The target is a DUF1330 domain-containing protein from Pseudomonadota, and the binder is a nanobody (VHH).

Target sequence: MPAYMVAEVEFIPGPALDHYRALAGAAIAAHGGTFLVRGQEKTVTEGEHRFRRVIIVAFPSLDAAERWYRSAEYAEALRASGKAMHRTLYLVDGVPP

Starting binder: DVQLVESGGGLVQPGGSLRLSCAYSGSTYGIFLMDWYRQAPGKERELVAGIIDIGSKYADSTNYADSVKGRFTISRDSAKNTVYLQMNSLKPEDTAVYYCNALLRVSGRDYDYWGQGTQVTVSS

Modelled complex:
Amino acid sequence: MPAYMVAEVEFIPGPALDHYRALAGAAIAAHGGTFLVRGQEKTVTEGEHRFRRVIIVAFPSLDAAERWYRSAEYAEALRASGKAMHRTLYLVDGVPP
Amino acid sequence: DVQLVESGGGLVQPGGSLRLSCAYSGSTYGIFLMDWYRQAPGKERELVAGIIDIGSKYADSTNYADSVKGRFTISRDSAKNTVYLQMNSLKPEDTAVYYCNALLRVSGRDYDYWGQGTQVTVSS
Repeated sequence: MPAYMVAEVEFIPGPALDHYRALAGAAIAAHGGTFLVRGQEKTVTEGEHRFRRVIIVAFPSLDAAERWYRSAEYAEALRASGKAMHRTLYLVDGVPP
Repeated sequence: DVQLVESGGGLVQPGGSLRLSCAYSGSTYGIFLMDWYRQAPGKERELVAGIIDIGSKYADSTNYADSVKGRFTISRDSAKNTVYLQMNSLKPEDTAVYYCNALLRVSGRDYDYWGQGTQVTVSS
């Protein structure tokens, strides 16, 4: 059953963001993640939204997404993330196939 | 605010062992990563070990600098709000002030907190 990482972000341009992107991309790939949305600006149709950009990554399962977030491969990116962006991030199960 | 208090440092001979403790308290909601760093005289502060998702129902996720893999173990006791660094097979190169660090994400913003450090000296 697929699962999704959804992050709403505001990027902070600079070396920390470059560092984050390289490490996060590798970590996501290592855990079977596939980008569905790669930081494109959202079109706000309703409501108030703090962050303009969205990242969505599909994982083979919620367990895979949780393992990715806690992984050694992602840890360095996670440490850099506060200087790279402001964000909220959550994991959610998809519907059954 | 988060308060971090390190303890357990001291003088030890090469090949010896020490266990560092980092007690954390205060507004700890949102902590997603706790790390040990060290800083030797004349050098930059460097990552030693980290533990992710403190408070998670899943097994602890740990990571280590290459220089300490196999010798150091990070662990936690969530009931005591304490993170440990077990340091075995200590070498003179491990001499440094060791710092505990906590990263929190609250409402999209990151905060980091540091302890005051504890000295580890490995000398014959």

The site spans a helical stretch of the target that includes E66, R70, L78 and R79, a strand carrying H86 and R87, and a loop bearing R50 and F51. Every structure and binding outcome here is computed from a modeled complex, not measured.

Replacements are always in the binder, which is numbered sequentially rather than by an antibody scheme. Each variant is built on, and compared with, the current lead, the best design up to that point.

## Position 54

Does I54→G, in CDR2, improve affinity for the target? Yes, predicted affinity improves. The isoleucine has no steady target contact, and the glycine only grazes target R70. Binder Y58 gains packing on target R67, while binder S61 and R105 lose some packing. Glycine may let the loop settle more comfortably, though the contacts give no clear explanation. G54 is carried forward.

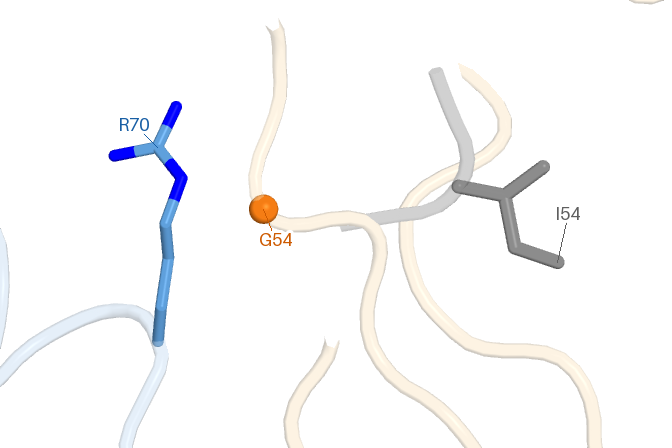
I54→G near target R70, with the old binder laid onto the new pose; old side chains are gray, new ones orange and target residues blue. In every panel, a dashed line is a polar contact in that particular model; the description keeps to bonds found in a majority of the models.

## Tyrosine at 109

Which binds more strongly, the current lead or R109→Y in CDR3? The variant is predicted to be stronger. The arginine merely brushes target H86, whereas tyrosine packs against both F51 and H86. A flat ring probably suits these aromatic neighbors better than a flexible, charged chain. CDR2 also shifts, giving up polar contacts with target E66 and gaining a backbone hydrogen bond from binder D53 to target R70. Y109 is kept.

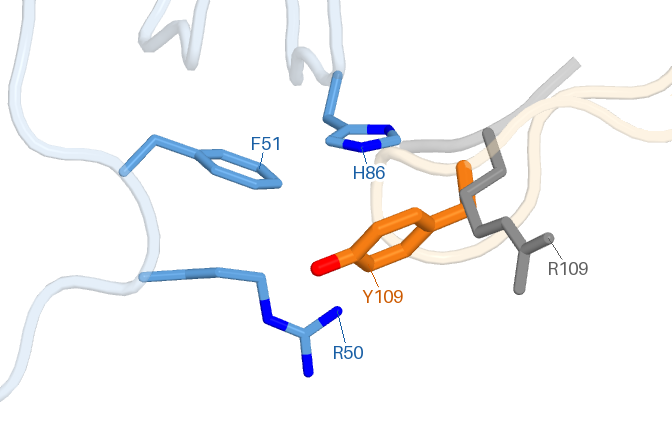
R109→Y beside target R50, F51 and H86.

## Valine at 109

Does Y109→V compromise recognition of the target? Yes, modeled recognition suffers. Valine makes no steady contact, so the packing on target F51 and H86 disappears, and the return of CDR2's polar contacts with target E66 does not make up for it. Hydrophobicity alone seems insufficient here without the ring's reach and breadth. Tyrosine stays.

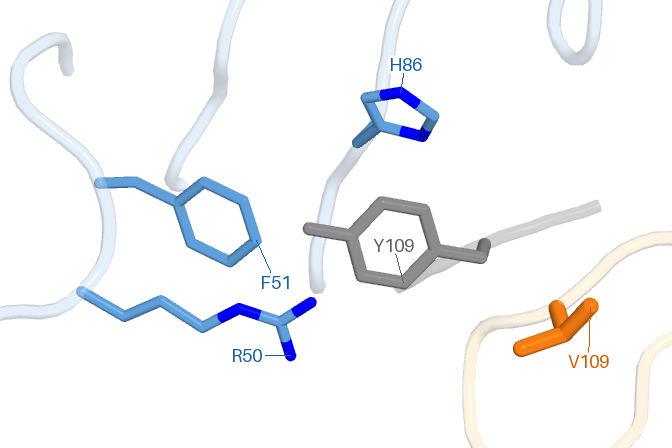
Y109→V with target R50, F51 and H86.

## Positions 35 and 107

Is D35→V/S107→R worth pursuing for binding? No, it is predicted to bind far worse. In the current lead, D35 in CDR1 forms a salt bridge with target R79, and S107 in CDR3 hydrogen bonds through its backbone to target R50. The variant has no reliable pose from which to read new contacts. Valine cannot form that salt bridge, a plausible cause, but this pair does not separate the two replacements. It is dropped.

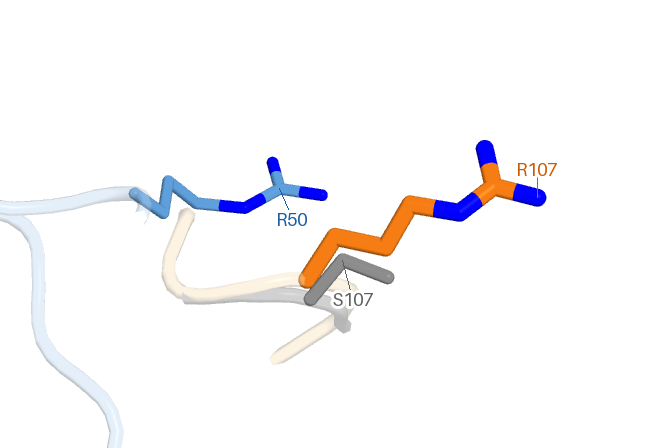
S107→R near target R50.

## Position 103

Would L103→K, in CDR3, raise affinity? No, computed affinity holds about steady. Both side chains pack on target R79. Lysine's hydrocarbon stem may stand in for leucine while its charged tip avoids the arginine. The current lead keeps L103.

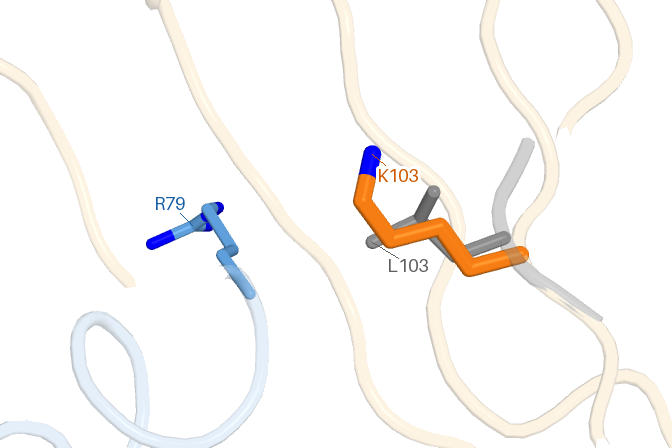
L103→K beside target R79.

## Position 110

How does D110→E, in CDR3, rank against the current lead? They look equivalent in predicted binding. Either acid packs on target G82 and hydrogen bonds to its backbone, so this spot seems to tolerate the extra length. Binder L103 loses its packing on target R79 at no evident cost. D110 remains.

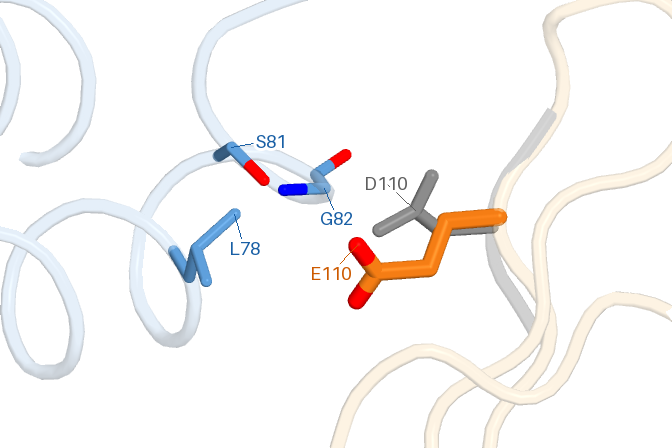
D110→E with target L78, S81 and G82.

## Position 55

Does G55→S, in CDR2, harm recognition? No, predicted recognition is essentially unaffected. Neither residue holds a steady contact with the target, and the loop apparently has room for a small side chain. The replacement is not adopted here.

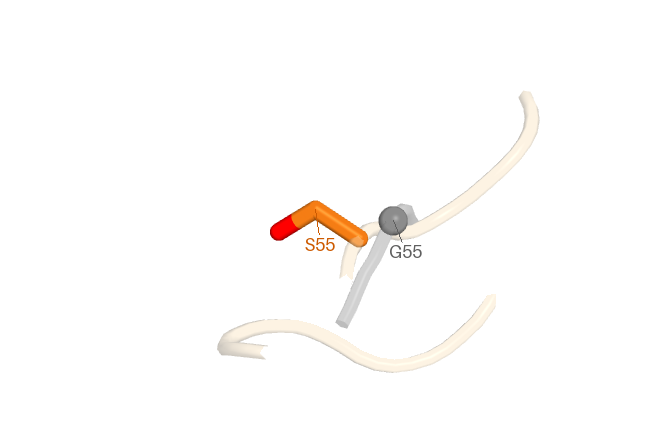
G55→S, with no target residue close enough to be drawn.

## Position 35

Is D35→E a variant to pursue? No, its predicted binding is far worse. Glutamate still packs on target R79 and forms the salt bridge, and binder I52 even gains packing on target L78, so the contacts do not explain the drop. One possibility is that the extra methylene strains a closely fitted charge pair. D35 is retained.

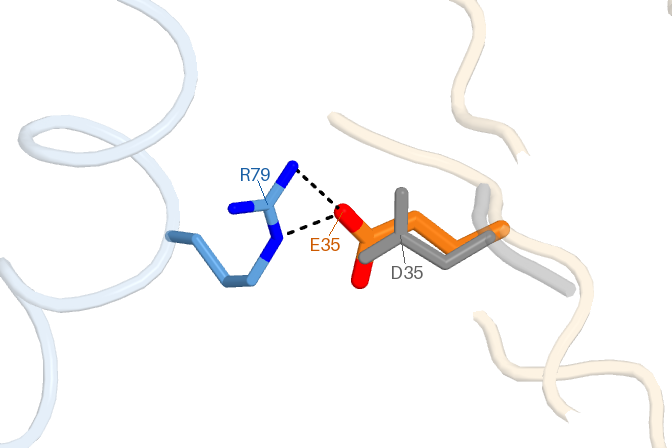
D35→E facing target R79.

## Positions 32, 53 and 107

Can F32→Y/D53→M/S107→R, one replacement in each CDR, improve affinity? Yes, modeled affinity rises. Y32 packs on target L78 as phenylalanine does, and M53 preserves the backbone hydrogen bond to target R70. R107 trades a backbone hydrogen bond to target R50 for an unpromising closeness of like charges.

Binder L103 loses its packing on target R79, but binder I52 gains packing on target Y69, A75 and L78. That snugger fit against the helices may explain the gain, although no single replacement can be credited. All three are carried forward. R107 is evidently tolerated in this setting, which casts more suspicion on valine in D35→V/S107→R.

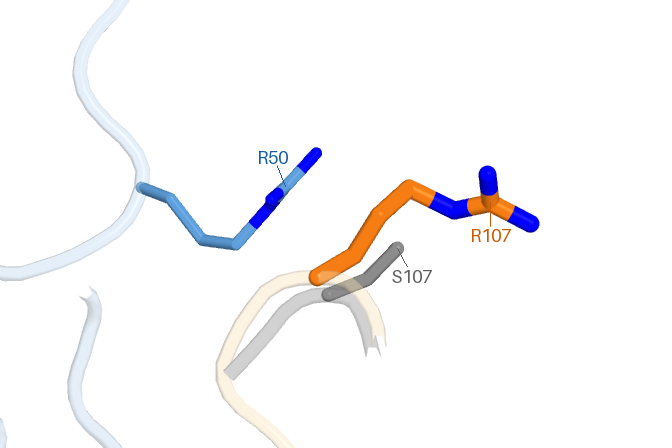
S107→R alongside target R50.

## Positions 107 and 109

Between R107→N/Y109→R and the current lead, which binds more strongly? The current lead is predicted to. N107 removes the like-charge pairing with target R50 and restores a backbone hydrogen bond to it. R109, however, gives up the packing on target F51 and only skims H86. The earlier comparison of arginine and tyrosine at 109 makes the lost ring the likely cause. Neither replacement is kept.

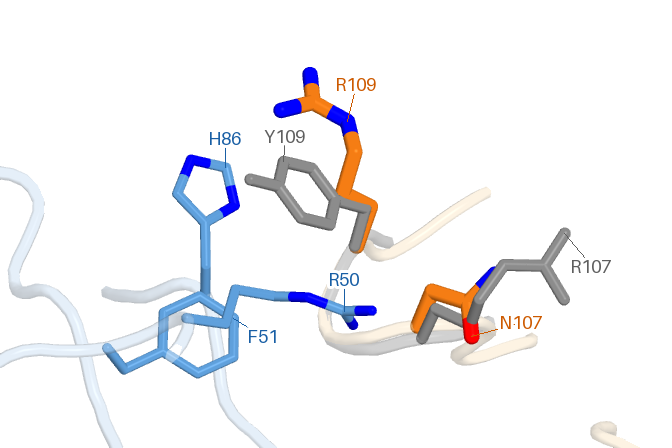
R107→N/Y109→R with target R50, F51 and H86.

## Positions 55 and 112

Does G55→S/D112→E compromise recognition? No, recognition is predicted to improve. S55 again has no steady target contact. In CDR3, D112 has none either, while the longer E112 just reaches target K83, perhaps adding a weak attraction between opposite charges. Binder Y58 loses a hydrogen bond to target D63. Since G55→S alone makes no difference in an earlier lead, E112 is the likelier contributor, but the contact evidence is thin. Both are adopted.

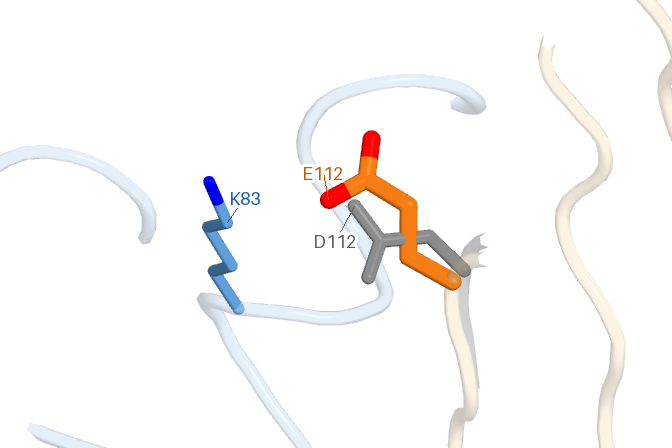
D112→E near target K83.

## Positions 32 and 105

Does Y32→F/R105→F merit further work for binding? No, computed binding is far worse. In CDR3, R105 hydrogen bonds to target S81 and packs on target R87 despite their shared charge. F105 does neither and lies against target L78 instead. F32 extends its packing from L78 to target Y69 and R70, while binder I52 loses hold of Y69 and L78. The two rings may crowd the helical patch, and the lost arginine contacts may add to the cost. The pair is set aside.

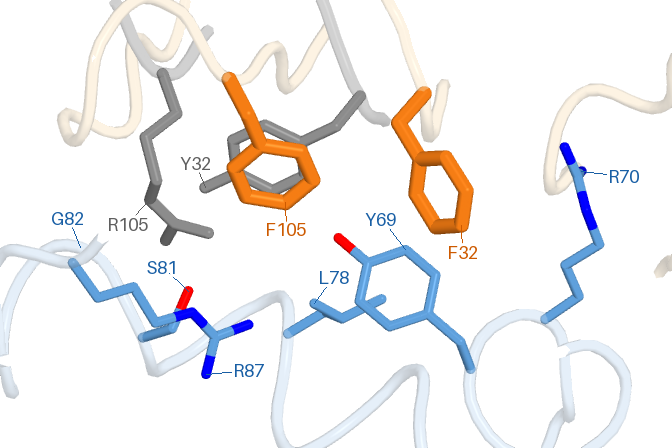
Y32→F/R105→F among target Y69, R70, L78, S81 and R87.

## Positions 32, 53 and 110

Might Y32→R/M53→D/D110→R improve affinity? No, predicted affinity falls sharply. The current lead's packing from Y32 to target L78 and from D110 to target G82, and its backbone bond from M53 to target R70, cannot be followed into the variant, whose pose is uncertain. Earlier leads carry D53, so suspicion falls more on bringing two arginines to an already basic surface, but neither is tested alone. None is retained.

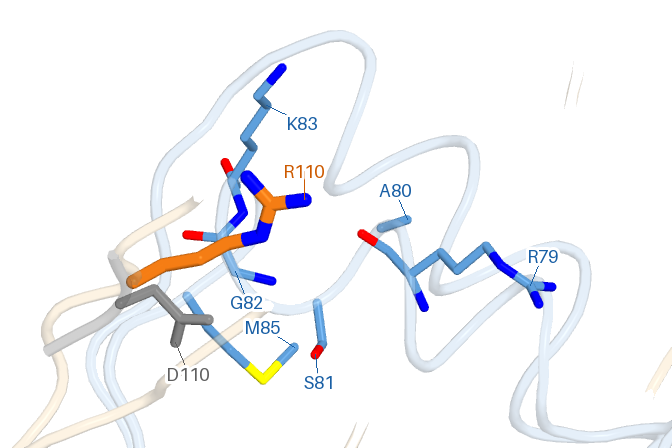
D110→R near target R79, G82 and K83, with the variant laid onto the earlier design's pose.

## Positions 35, 58 and 107

Set against the current lead, is D35→E/Y58→R/R107→A the stronger binder? No, the current lead is far stronger in the prediction. In CDR2, Y58 packs on target E66, and R58 adds a salt bridge to it and packing on target R70. A107 keeps a backbone hydrogen bond to target R50 without the like charge, and E35 still pairs with target R79. These contacts look favorable, yet D35→E alone causes a large drop and could account for this one. The other two cannot be judged separately, and all three are discarded.

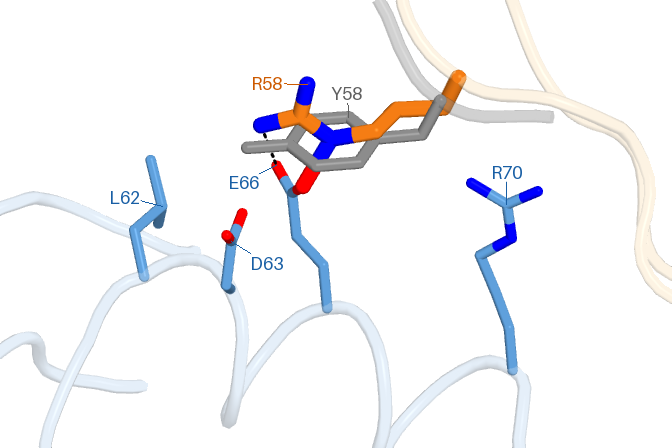
Y58→R with target L62, D63, E66 and R70.

## Positions 52 and 105

Is recognition compromised by I52→F/R105→Y? Yes, predicted recognition is much poorer. In the current lead, I52 in CDR2 nestles among target Y69, R70, A75 and L78, and R105 engages target S81 and R87. The variant yields no dependable pose. Phenylalanine may be too bulky for the niche, and tyrosine may be a poor substitute for arginine, but their effects cannot be told apart. The current lead stands.

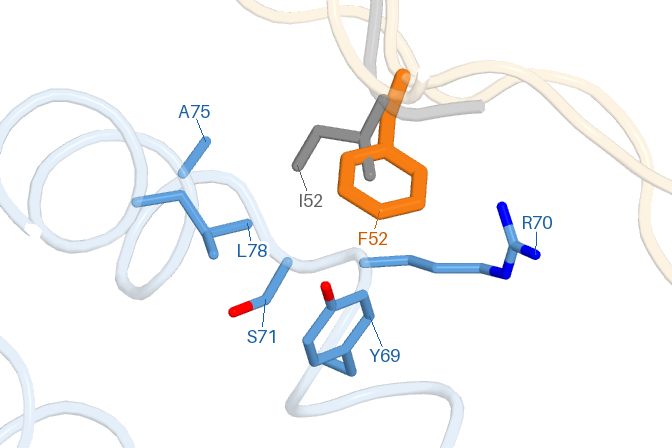
I52→F amid target Y69, R70, A75 and L78.

## Positions 59, 105 and 109

Is A59→G/R105→Q/Y109→E worth taking further? No, it is expected to bind worse. Position 59 in CDR2 only grazes target R70 either way. Q105 exchanges the hydrogen bond to target S81 and packing on target R87 for a hydrogen bond to the R87 backbone. E109 forms a salt bridge with target R50 but surrenders the ring's packing on R50, F51 and H86. Lost packing plausibly outweighs the new polar contacts, though the blame cannot be divided. The variant is left behind.

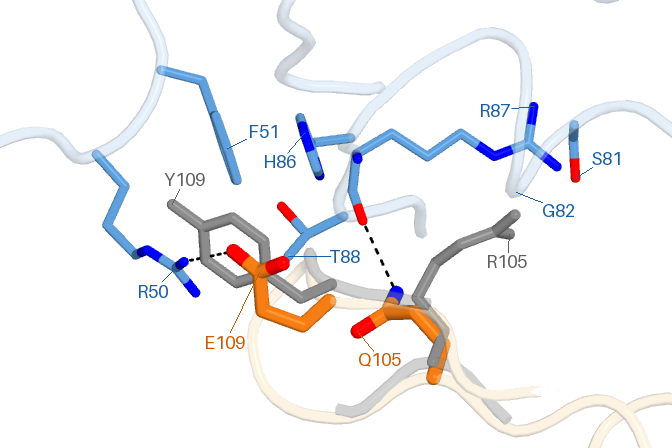
R105→Q/Y109→E with target R50, F51, S81, H86 and R87.

## Positions 58 and 104

Does Y58→S/L104→K improve affinity? Yes, computed affinity goes up. Where tyrosine only packs on target E66, the smaller serine also hydrogen bonds to it and packs on target R70, perhaps because CDR2 can sit closer to the helix. Position 104 in CDR3 has no steady target contact as leucine or lysine. The contacts point toward S58, but it is not tested alone. Both are kept.

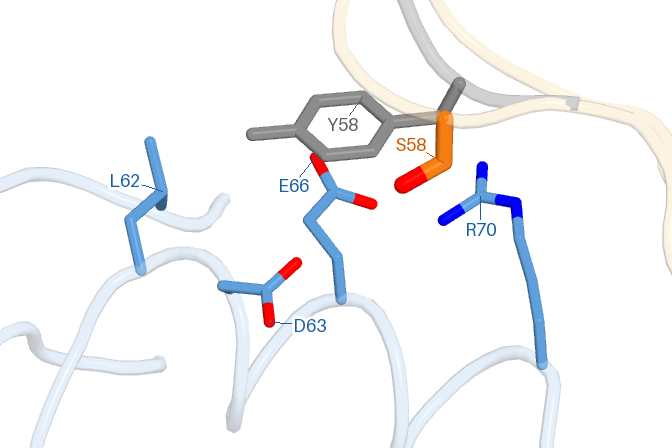
Y58→S beside target L62, D63, E66 and R70.

## What this target asks of a binder

The best design overall carries F32→Y/D53→M/I54→G/G55→S/Y58→S/L104→K/S107→R/R109→Y/D112→E. It is predicted to bind far better than the starting nanobody, with a confidently modeled interface.

Final binder: DVQLVESGGGLVQPGGSLRLSCAYSGSTYGIYLMDWYRQAPGKERELVAGIIMGSSKSADSTNYADSVKGRFTISRDSAKNTVYLQMNSLKPEDTAVYYCNALKRVRGYDYEYWGQGTQVTVSS

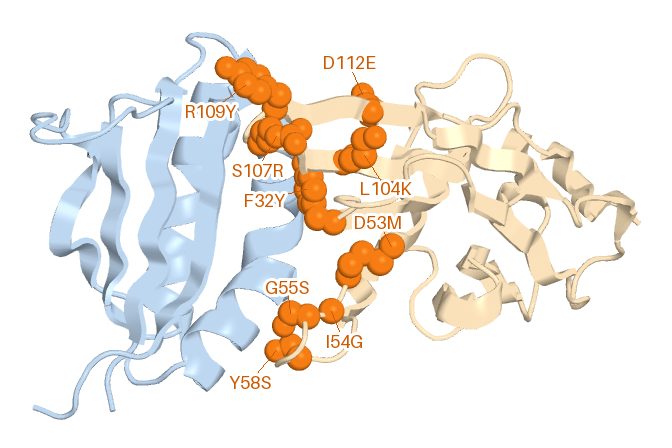
The whole final complex, with the target pale blue, the binder pale orange and side chains that differ from the start as orange spheres.

The predictions favor a binder that surrounds target R79, with a salt bridge from D35, packing from L33 and framework L47, and a hydrogen bond from framework N63. Position 35 appears to need aspartate specifically, since even glutamate fares far worse. They also favor an aromatic ring at 109, where tyrosine meets target F51 and H86, next to a backbone hydrogen bond between binder G108 and target R87.

Along the target's helices, the favored arrangement has compact, hydrophobic I52 among Y69, R70, A75 and L78, with binder Y32 also on L78. Glycine is preferred to isoleucine at 54, and the final model has serines at 55 and 58 hydrogen bonding to target E66. Arginine at 105, reaching target S81 and R87, looks worth keeping, though it is only ever replaced alongside other residues. Position 103 accepts leucine or lysine, and 110 either acid.

The predictions argue against changing D35 or giving up the ring at 109. More tentatively, they discourage new rings at 52 and 105, and arginines at 32 and 110 together.